# Minibinder design against an F5/8 type C domain

A loop tryptophan, with its broad aromatic ring, was the most distinctive residue of the site studied here, on an F5/8 type C domain-containing protein from Comamonadaceae. The starting design was a 74-residue minibinder that faced it with helices 3 and 4. All structures and binding effects described here came from computation, not from experiment.

Target sequence: MATTTKASLVNVALNKPATQSSVSRWSKPDEAGMAVNGIKSGEYSFHTDLEANPWWQVDLQEIFPITSLRIFNRGAKGSTTADRAKSLTVLISNDQARWEKIYSGGLSFGGELDGAPLILNTRGSKARYVRLQLEEKNYLHIDEVEIYTEVAKKGTAGKKKPAAKK

Starting binder: MVDFAEAIRRLADGDPEGARELRDVVEELLGISREDFHEFRAELRAAIATASEDDARRIRRGASIVLEELERLR

Computed backbone of the complex, before any changes:
């Protein structure tokens, strides 16, 4: 039996390069990275145009075993603009050629404004690329995406929460 | 940008003028350039980053009201 090691969660999306499928008049080009800059405005960081299957994607720059994700929407759960994201799918990939869908939508969610972000427990699925995509014609706009991996913590065996939270 | 911070504070304090003042901000934003609109967004983010916990929460609420209404009108 291996010794028990307390783990901590690290947001590996922080300040990683991101791209998006399009840019609406409501944002600037190259704001995809603001969804991983650690600042939650309670509104959107990037805003795609109205298009079929809009997407946003982050390159974590190496493969991580992903424990959980938190996706902070604009506004509050159930509002008109926040609910544009009800069809959200989340896909992961190591090479951008093969994608695995790890979440298939259907839930309203909010963000920092109402404390109700979408939280996905992914149990160590390996990913370098993480994509958010709507499977309909719509706008995609998200405030922040946090992507957590577990790292072993040496020394003190203090109590550690098993899921990422803030 | 006229009185955004004051409108937010009044709204958070339950002052009925706060909602009218945020509507005035929306009407002003409808008339500015896209570049000035994005400067407004950058100022909101900067204000949140430097505000107290209570003020940041108020700014987020006001931003949501303004940006939601602006998108509805356009």

Every mutation was in the binder, and each variant was built on and compared with the running best.

## 1. His38 to Glu, Glu68 to Thr, Leu70 to Ile, Glu71 to Tyr

This variant ranked far worse and could not be placed reliably on the target. On helix 3, His38 had hydrogen-bonded to the backbone of target Ser27. On helix 4, Glu68 had bonded to target Thr81, Leu70 had touched Trp26, and Glu71 had formed salt bridges with Arg74 and Arg84. Lost polar pairings may have mattered, but no mutation was isolated.

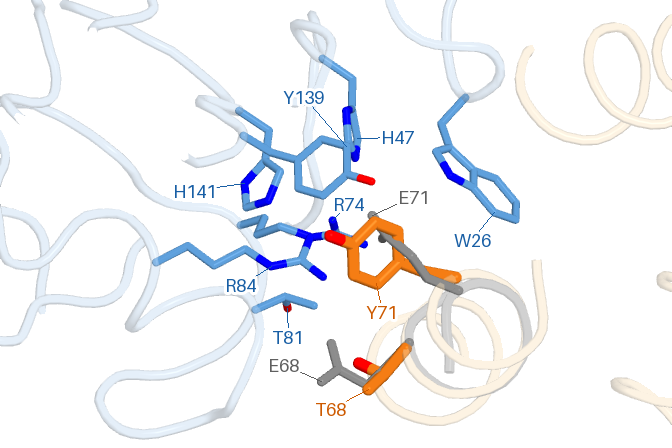
Glu71 to Tyr and Glu68 to Thr, overlaid on the earlier pose, with old side chains gray, new ones orange and target residues, including Arg74, Thr81 and Arg84, blue. Dashes in these pictures mark polar contacts in a single prediction; some don't hold up in repeat predictions, and the text doesn't count them.

## 2. Leu67 to Ile

Predicted binding was stronger, and this variant became the running best. Leucine on helix 4 had rested against target Glu43, while isoleucine reached Tyr44 as well. Branching nearer the backbone probably suited this loop. Elsewhere in the binder, Arg60 gained a salt bridge to target Glu112, and His38 met target Trp26 as Leu70 drew away from it.

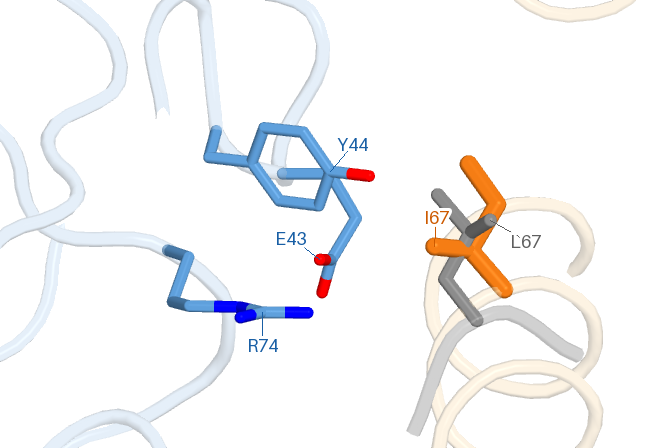
Leu67 to Ile, with target Glu43, Tyr44 and Arg74.

## 3. Arg41 to Tyr, Arg45 to Glu, Arg60 to Gln, Arg74 to Met

The design ranked far worse, with no dependable binding position. Binder Arg41 and Arg45 on helix 3 had paired with target Glu31, and Arg60 on helix 4 with Glu112. The binder's terminal Arg74 had lain against target Trp26. Stripping positive charge from opposite these glutamates, and adding an acid, plausibly hurt.

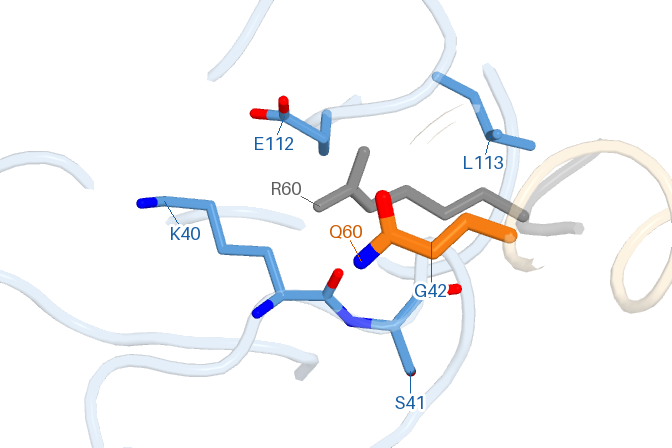
Arg60 to Gln, overlaid on the earlier pose, with target Lys40, Ser41 and Glu112.

## 4. Glu68 to Asp

The ranking was essentially unchanged, so Glu68 stayed. The shorter acid on helix 4 kept the salt bridge to target Arg74 and the hydrogen bond to Thr81. It no longer leaned on target Glu43 but remained near its negative charge, so the chemistry was much the same.

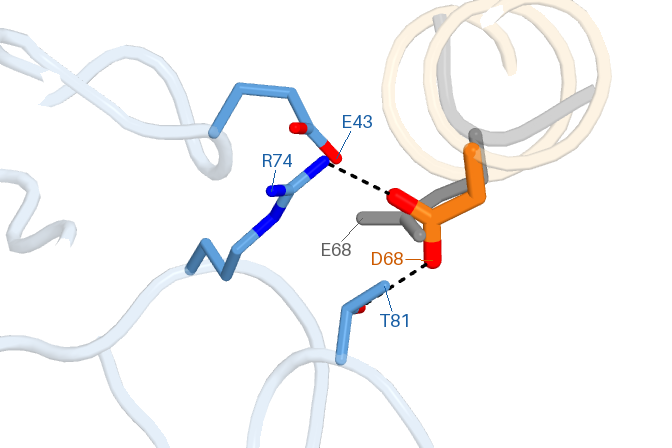
Glu68 to Asp, with target Glu43, Arg74 and Thr81.

## 5. Glu71 to Leu

Predicted binding became far weaker. From the end of helix 4, glutamate had hydrogen-bonded to target His47 and formed salt bridges with Arg74 and Arg84. Leucine nestled among target Trp26, Tyr44, His47 and Thr81, with a backbone hydrogen bond to Arg84. This modest nonpolar side chain apparently offered too little to replace the charge pairing.

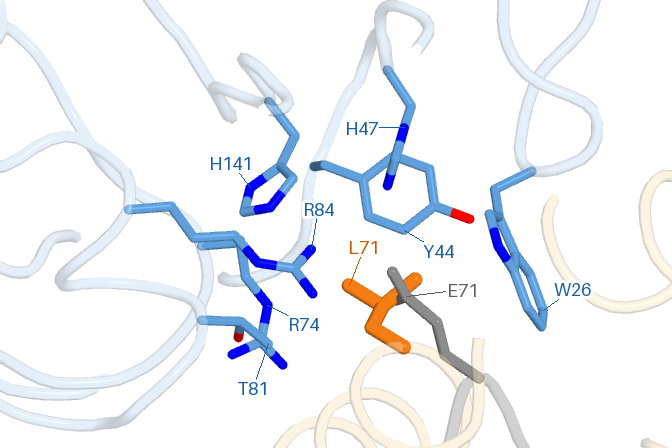
Glu71 to Leu, with target Trp26, His47, Arg74 and Arg84.

## 6. Arg34 to Lys

Lysine ranked worse. Arginine on helix 3 had lain against target Arg25 despite their shared charge, whereas lysine only grazed it. Flat arginine head groups can stack, so lysine may have kept the unfavorable charge while losing the compensating contact. Binder His38 also left target Trp26, and Ala49 left Ile39.

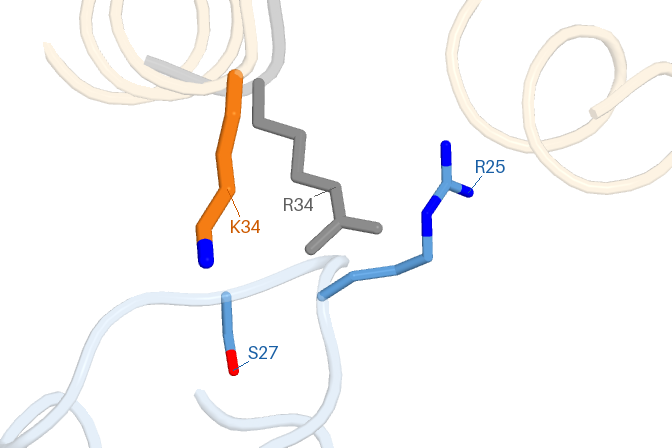
Arg34 to Lys, with target Arg25 and Ser27.

## 7. Arg34 to Met, Arg41 to Gly, Ile67 to Met, Arg74 to Phe

This combination ranked far worse, and its placement was uncertain. Glycine removed the side chain that had tied binder position 41 to target Glu31, Tyr44 and Ser45, and may have loosened helix 3. The other mutations replaced residues touching target Arg25, Glu43, Tyr44 and Trp26, so the cause remained open.

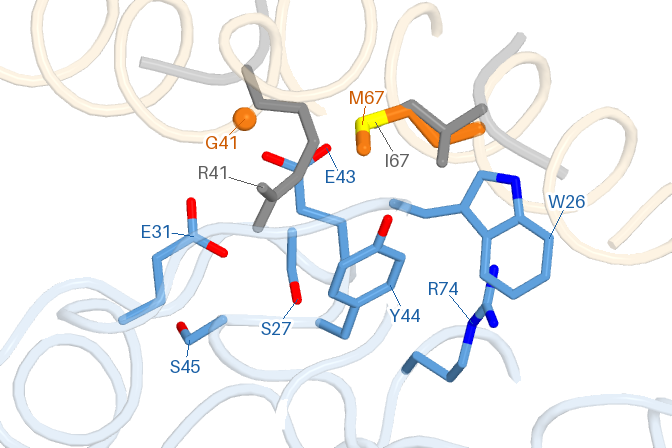
Arg41 to Gly and Ile67 to Met, with target Glu31, Glu43, Tyr44 and Ser45.

## 8. Arg34 to Tyr, Arg45 to Glu, Arg60 to Phe, Ile67 to Asn

Predicted binding was far weaker, and no reliable arrangement emerged. Glu45 would have faced the like charge of target Glu31, Phe60 could not pair with target Glu112, and Asn67 made the contact with target Tyr44 polar. Any of these, or replacing the arginine beside target Arg25, could have contributed.

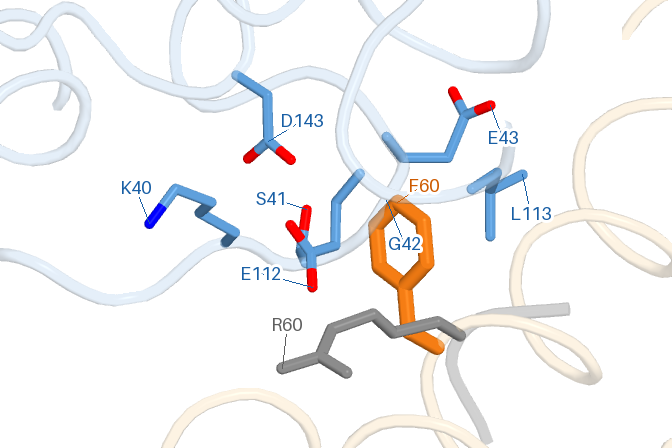
Arg60 to Phe, overlaid on the earlier pose, with target Lys40, Ser41 and Glu112.

## 9. Arg34 to Met, Arg57 to Gln, Leu70 to Tyr, Arg74 to Gln

This variant ranked better and became the running best, with all four mutations carried forward. Binder Met34 traded the like-charged contact with target Arg25 for one with Trp26. Tyr70 on helix 4 settled against that ring, which leucine had only brushed, and Gln74 stayed on it while losing a backbone hydrogen bond to Arg25.

Also on helix 4, Gln57 hydrogen-bonded to the backbone of target Glu112 and Leu113, where arginine had made no lasting contact. Better cover for the tryptophan, less repulsion and the new bonds could all have helped, but their shares could not be separated.

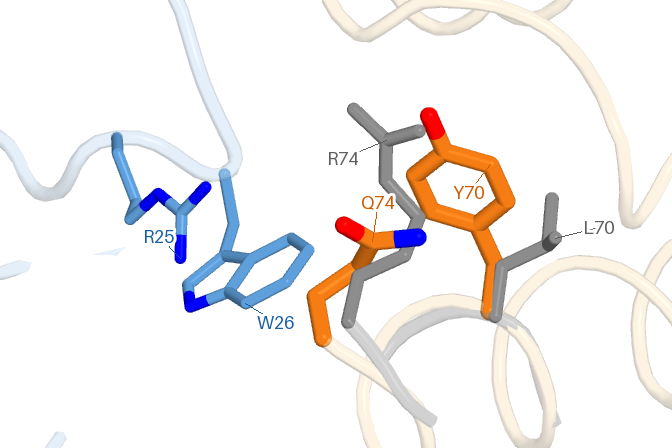
Arg74 to Gln and Leu70 to Tyr, with target Arg25 and Trp26.

## 10. Phe37 to Tyr

Predicted binding held about level, and Phe37 was retained. Phenylalanine on helix 3 had only skimmed target Trp26 and Tyr44. The added hydroxyl hydrogen-bonded to Tyr44, perhaps merely replacing bonds to water.

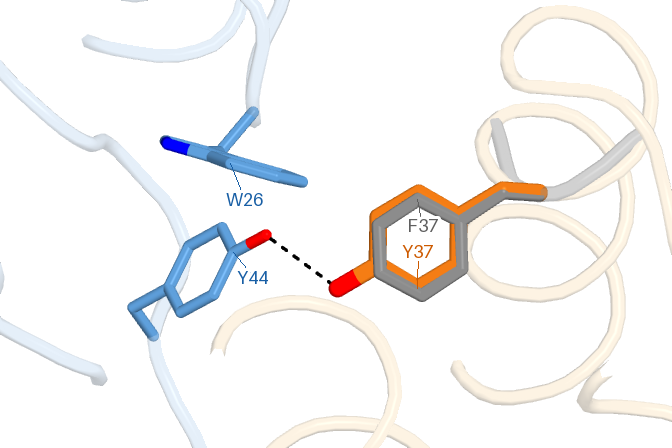
Phe37 to Tyr, with target Trp26 and Tyr44.

## 11. Phe37 to Tyr, Arg45 to Val, Ile48 to Phe, Glu71 to Asp

The result ranked far worse, without a trustworthy model of the complex. Tyr37 had been tolerated alone, which pointed to the other mutations or their combination. Val45 could not pair with target Glu31, Phe48 added bulk near target Ile39 and Lys40, and Asp71 may have fallen short of the target's arginines.

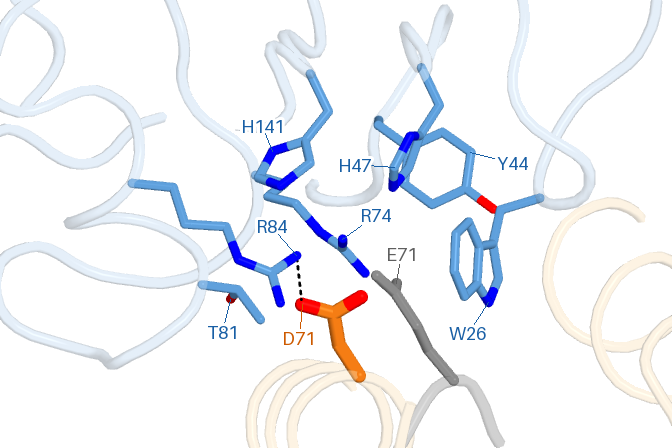
Glu71 to Asp, with target His47, Arg74 and Arg84.

## 12. Phe37 to Ile, Arg41 to Thr, Leu44 to Tyr, Arg60 to Phe

Predicted binding fell far below the running best, and the binder's position was unresolved. Thr41 and Phe60 could not sustain the salt bridges to target Glu31 and Glu112, a likely cost. On helix 3, Tyr44 also enlarged a residue already touching target Ser41, and Ile37 removed a ring near target Trp26.

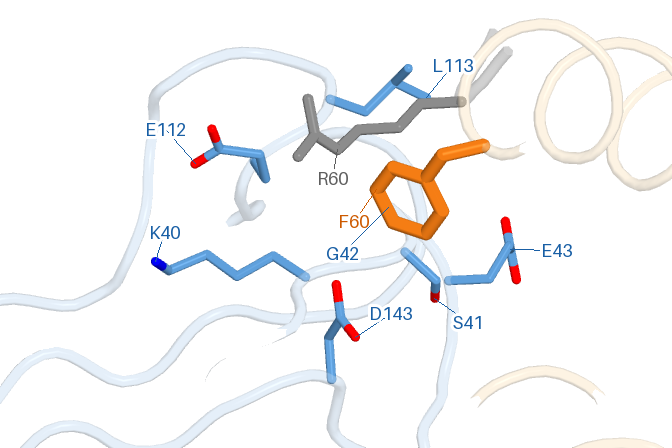
Arg60 to Phe, overlaid on the earlier pose, with target Lys40, Gly42 and Glu112.

## 13. Glu68 to Asp

On the updated running best, this mutation again ranked about the same and was not kept. Aspartate held the salt bridge to target Arg74 but this time lost Thr81, suggesting that the threonine contact was dispensable. Binder Arg60 lost its salt bridge to target Glu112, while Arg41 gained a bond to the Trp26 backbone.

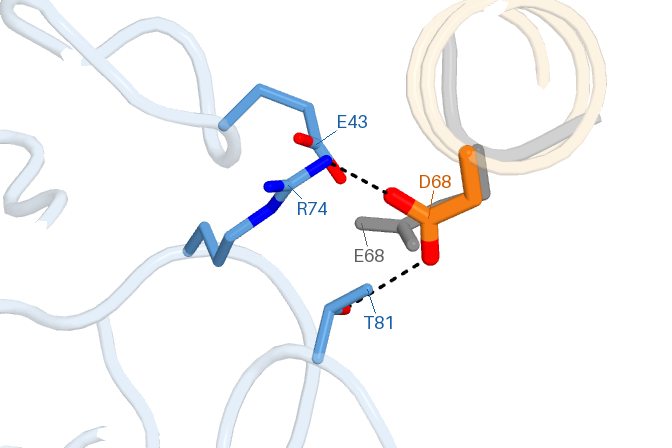
Glu68 to Asp, with target Glu43, Arg74 and Thr81.

## 14. Arg45 to Met

Methionine left predicted binding about where it was, so Arg45 stayed. The salt bridge from this helix 3 position to target Glu31 disappeared, but contacts with target Met34 and Ile39 persisted and extended to Ser41. A long, flexible side chain seemed sufficient, perhaps because binder Arg41 still paired with Glu31.

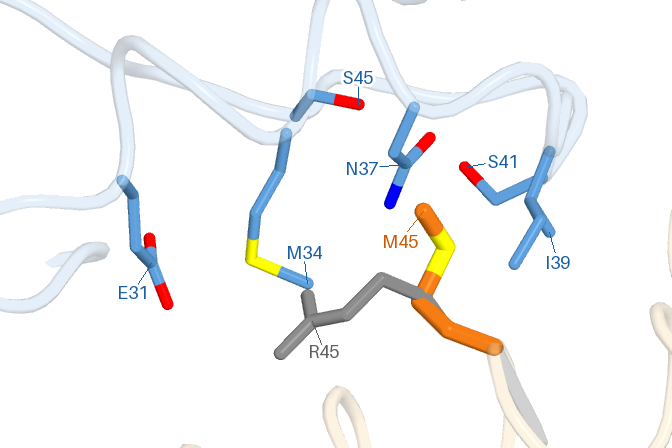
Arg45 to Met, with target Glu31, Met34, Ile39 and Ser41.

## 15. Arg45 to Tyr, Ile67 to Val, Glu71 to Tyr, Gln74 to Ile

These mutations together ranked far worse. Tyr45 exchanged the salt bridge to target Glu31 for hydrogen bonds to the backbone of target Met34 and Ile39. Val67 no longer reached target Tyr44, neither Tyr71 nor Ile74 stayed in touch with the target, and binder Ser64 lost target Glu43. The losses along helix 4 probably outweighed any gain.

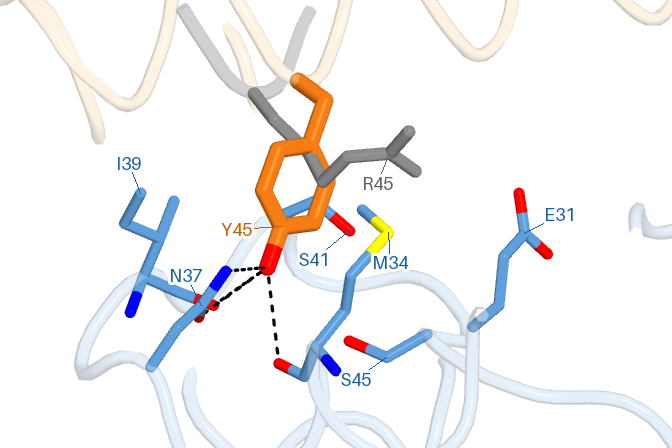
Arg45 to Tyr, with target Glu31, Met34 and Ile39.

## 16. Arg41 to Trp, Ile48 to Val, Arg60 to Lys, Glu71 to Thr

The variant's predicted binding was far weaker. Lys60 preserved the bonds to target Lys40 and Glu112, and Val48, like isoleucine, hardly met the target. Trp41 and Thr71 both touched target Tyr44, but gave up the salt bridges to Glu31 and to Arg74 and Arg84, respectively. Those losses were the likeliest explanation.

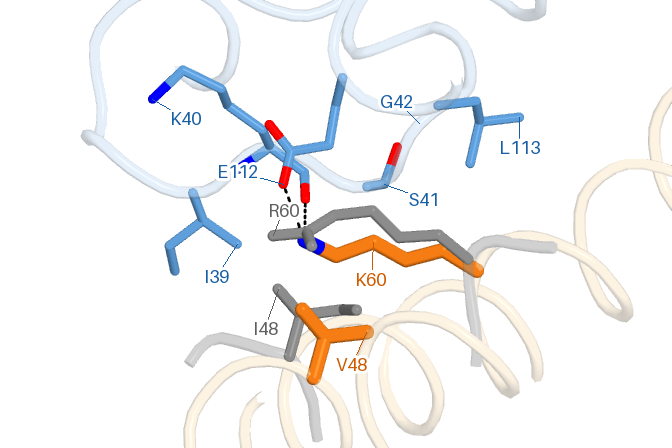
Arg60 to Lys and Ile48 to Val, with target Ile39, Lys40 and Glu112.

## 17. Arg45 to Glu, Ser64 to Asp, Ile67 to Val, Glu68 to Met

This set ranked far worse and yielded no convincing placement. On helix 4, Ser64 had hydrogen-bonded to target Glu43. Asp64 would have put an acid there, as Glu45 would beside target Glu31, so repulsion was plausible. Val67 also shrank the side chain facing target Tyr44, and Met68 removed a partner for target Arg74.

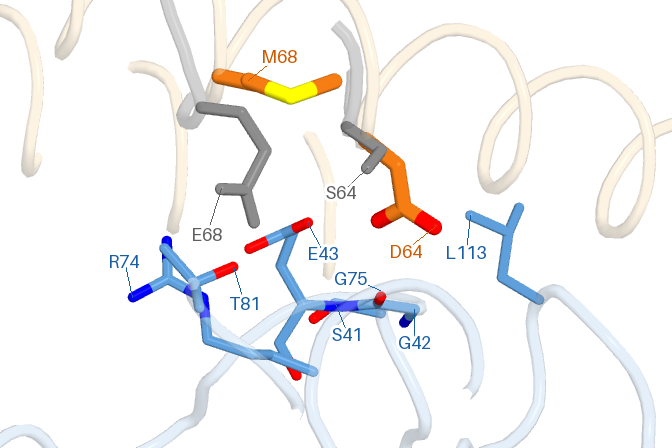
Glu68 to Met and Ser64 to Asp, overlaid on the earlier pose, with target Glu43, Arg74 and Thr81.

## 18. Ile59 to Leu

The change ranked worse. Neither side chain at this helix 4 position held any contact with the target, so direct contacts did not explain it. Binder Leu44 lost target Ser41 and Arg60 lost its salt bridge to Glu112, possibly through a shift in the binder's own packing.

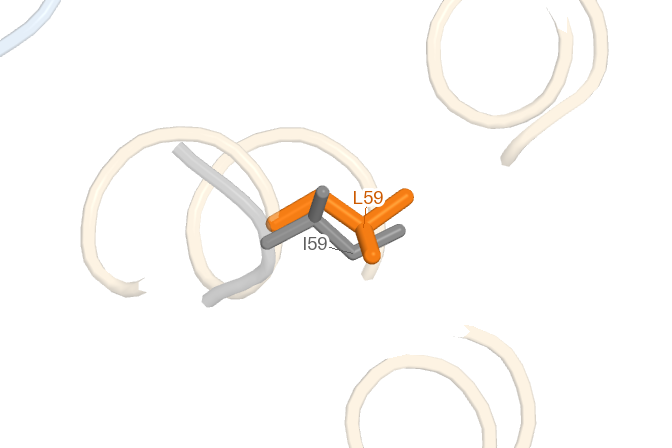
Ile59 to Leu, with no target residue near enough to be drawn.

## 19. Glu71 to Trp

Tryptophan ranked about level with the running best, which kept Glu71. The bonds to target His47, Arg74 and Arg84 vanished, while the ring lay against target Trp26 and Thr81. Binder Phe37 regained target Trp26, and Ile67 lost Tyr44. The broad ring may have compensated for the missing charge, although leucine's contacts had been no less extensive, so the reason remained uncertain.

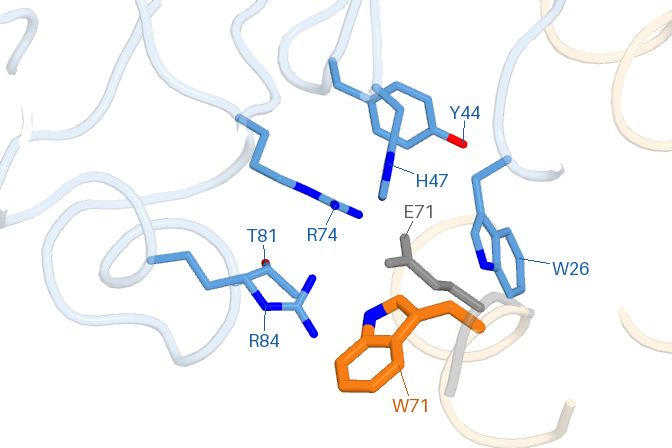
Glu71 to Trp, with target Trp26, Arg74, Thr81 and Arg84.

## The final design

Variant 9 was the overall best, ranking far better than the start with a confidently predicted interface. It carried Leu67 to Ile from variant 2, plus Arg34 to Met, Arg57 to Gln, Leu70 to Tyr and Arg74 to Gln.

Final binder: MVDFAEAIRRLADGDPEGARELRDVVEELLGISMEDFHEFRAELRAAIATASEDDAQRIRRGASIVIEEYERLQ

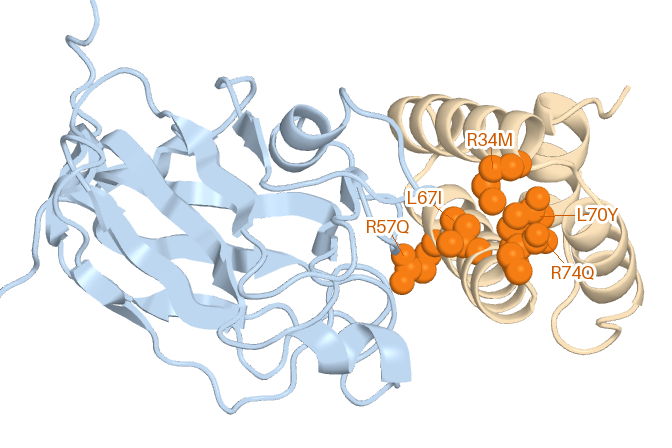
The final complex, with the target pale blue, the binder pale orange and side chains that differ from the start as orange spheres.

## What the predictions favored

The predictions favored surrounding target Trp26 with largely uncharged side chains, here binder Met34, His38, Tyr70 and Gln74. Isoleucine was preferred to leucine at binder position 67, against target Glu43 and Tyr44, the only gain traced to a single mutation.

Complementary polar groups carried the rest of the modelled interface. Binder Arg41 and Arg60 faced target Glu31 and Glu112, though neither was mutated alone. Binder Ser64 bonded to target Glu43, and Gln57 to the backbone of Glu112 and Leu113. Opposite the target's arginines, position 68 accepted either acid, and position 71 suited glutamate or tryptophan. Position 45 took arginine or methionine against target Met34 and Ile39.

The predictions argued against lysine at binder position 34, leucine at 71, and leucine at 59, even though that position lay off the interface. Acids at 45 or 64 and replacements for Arg41 also looked best avoided, although that evidence came only from combined mutations.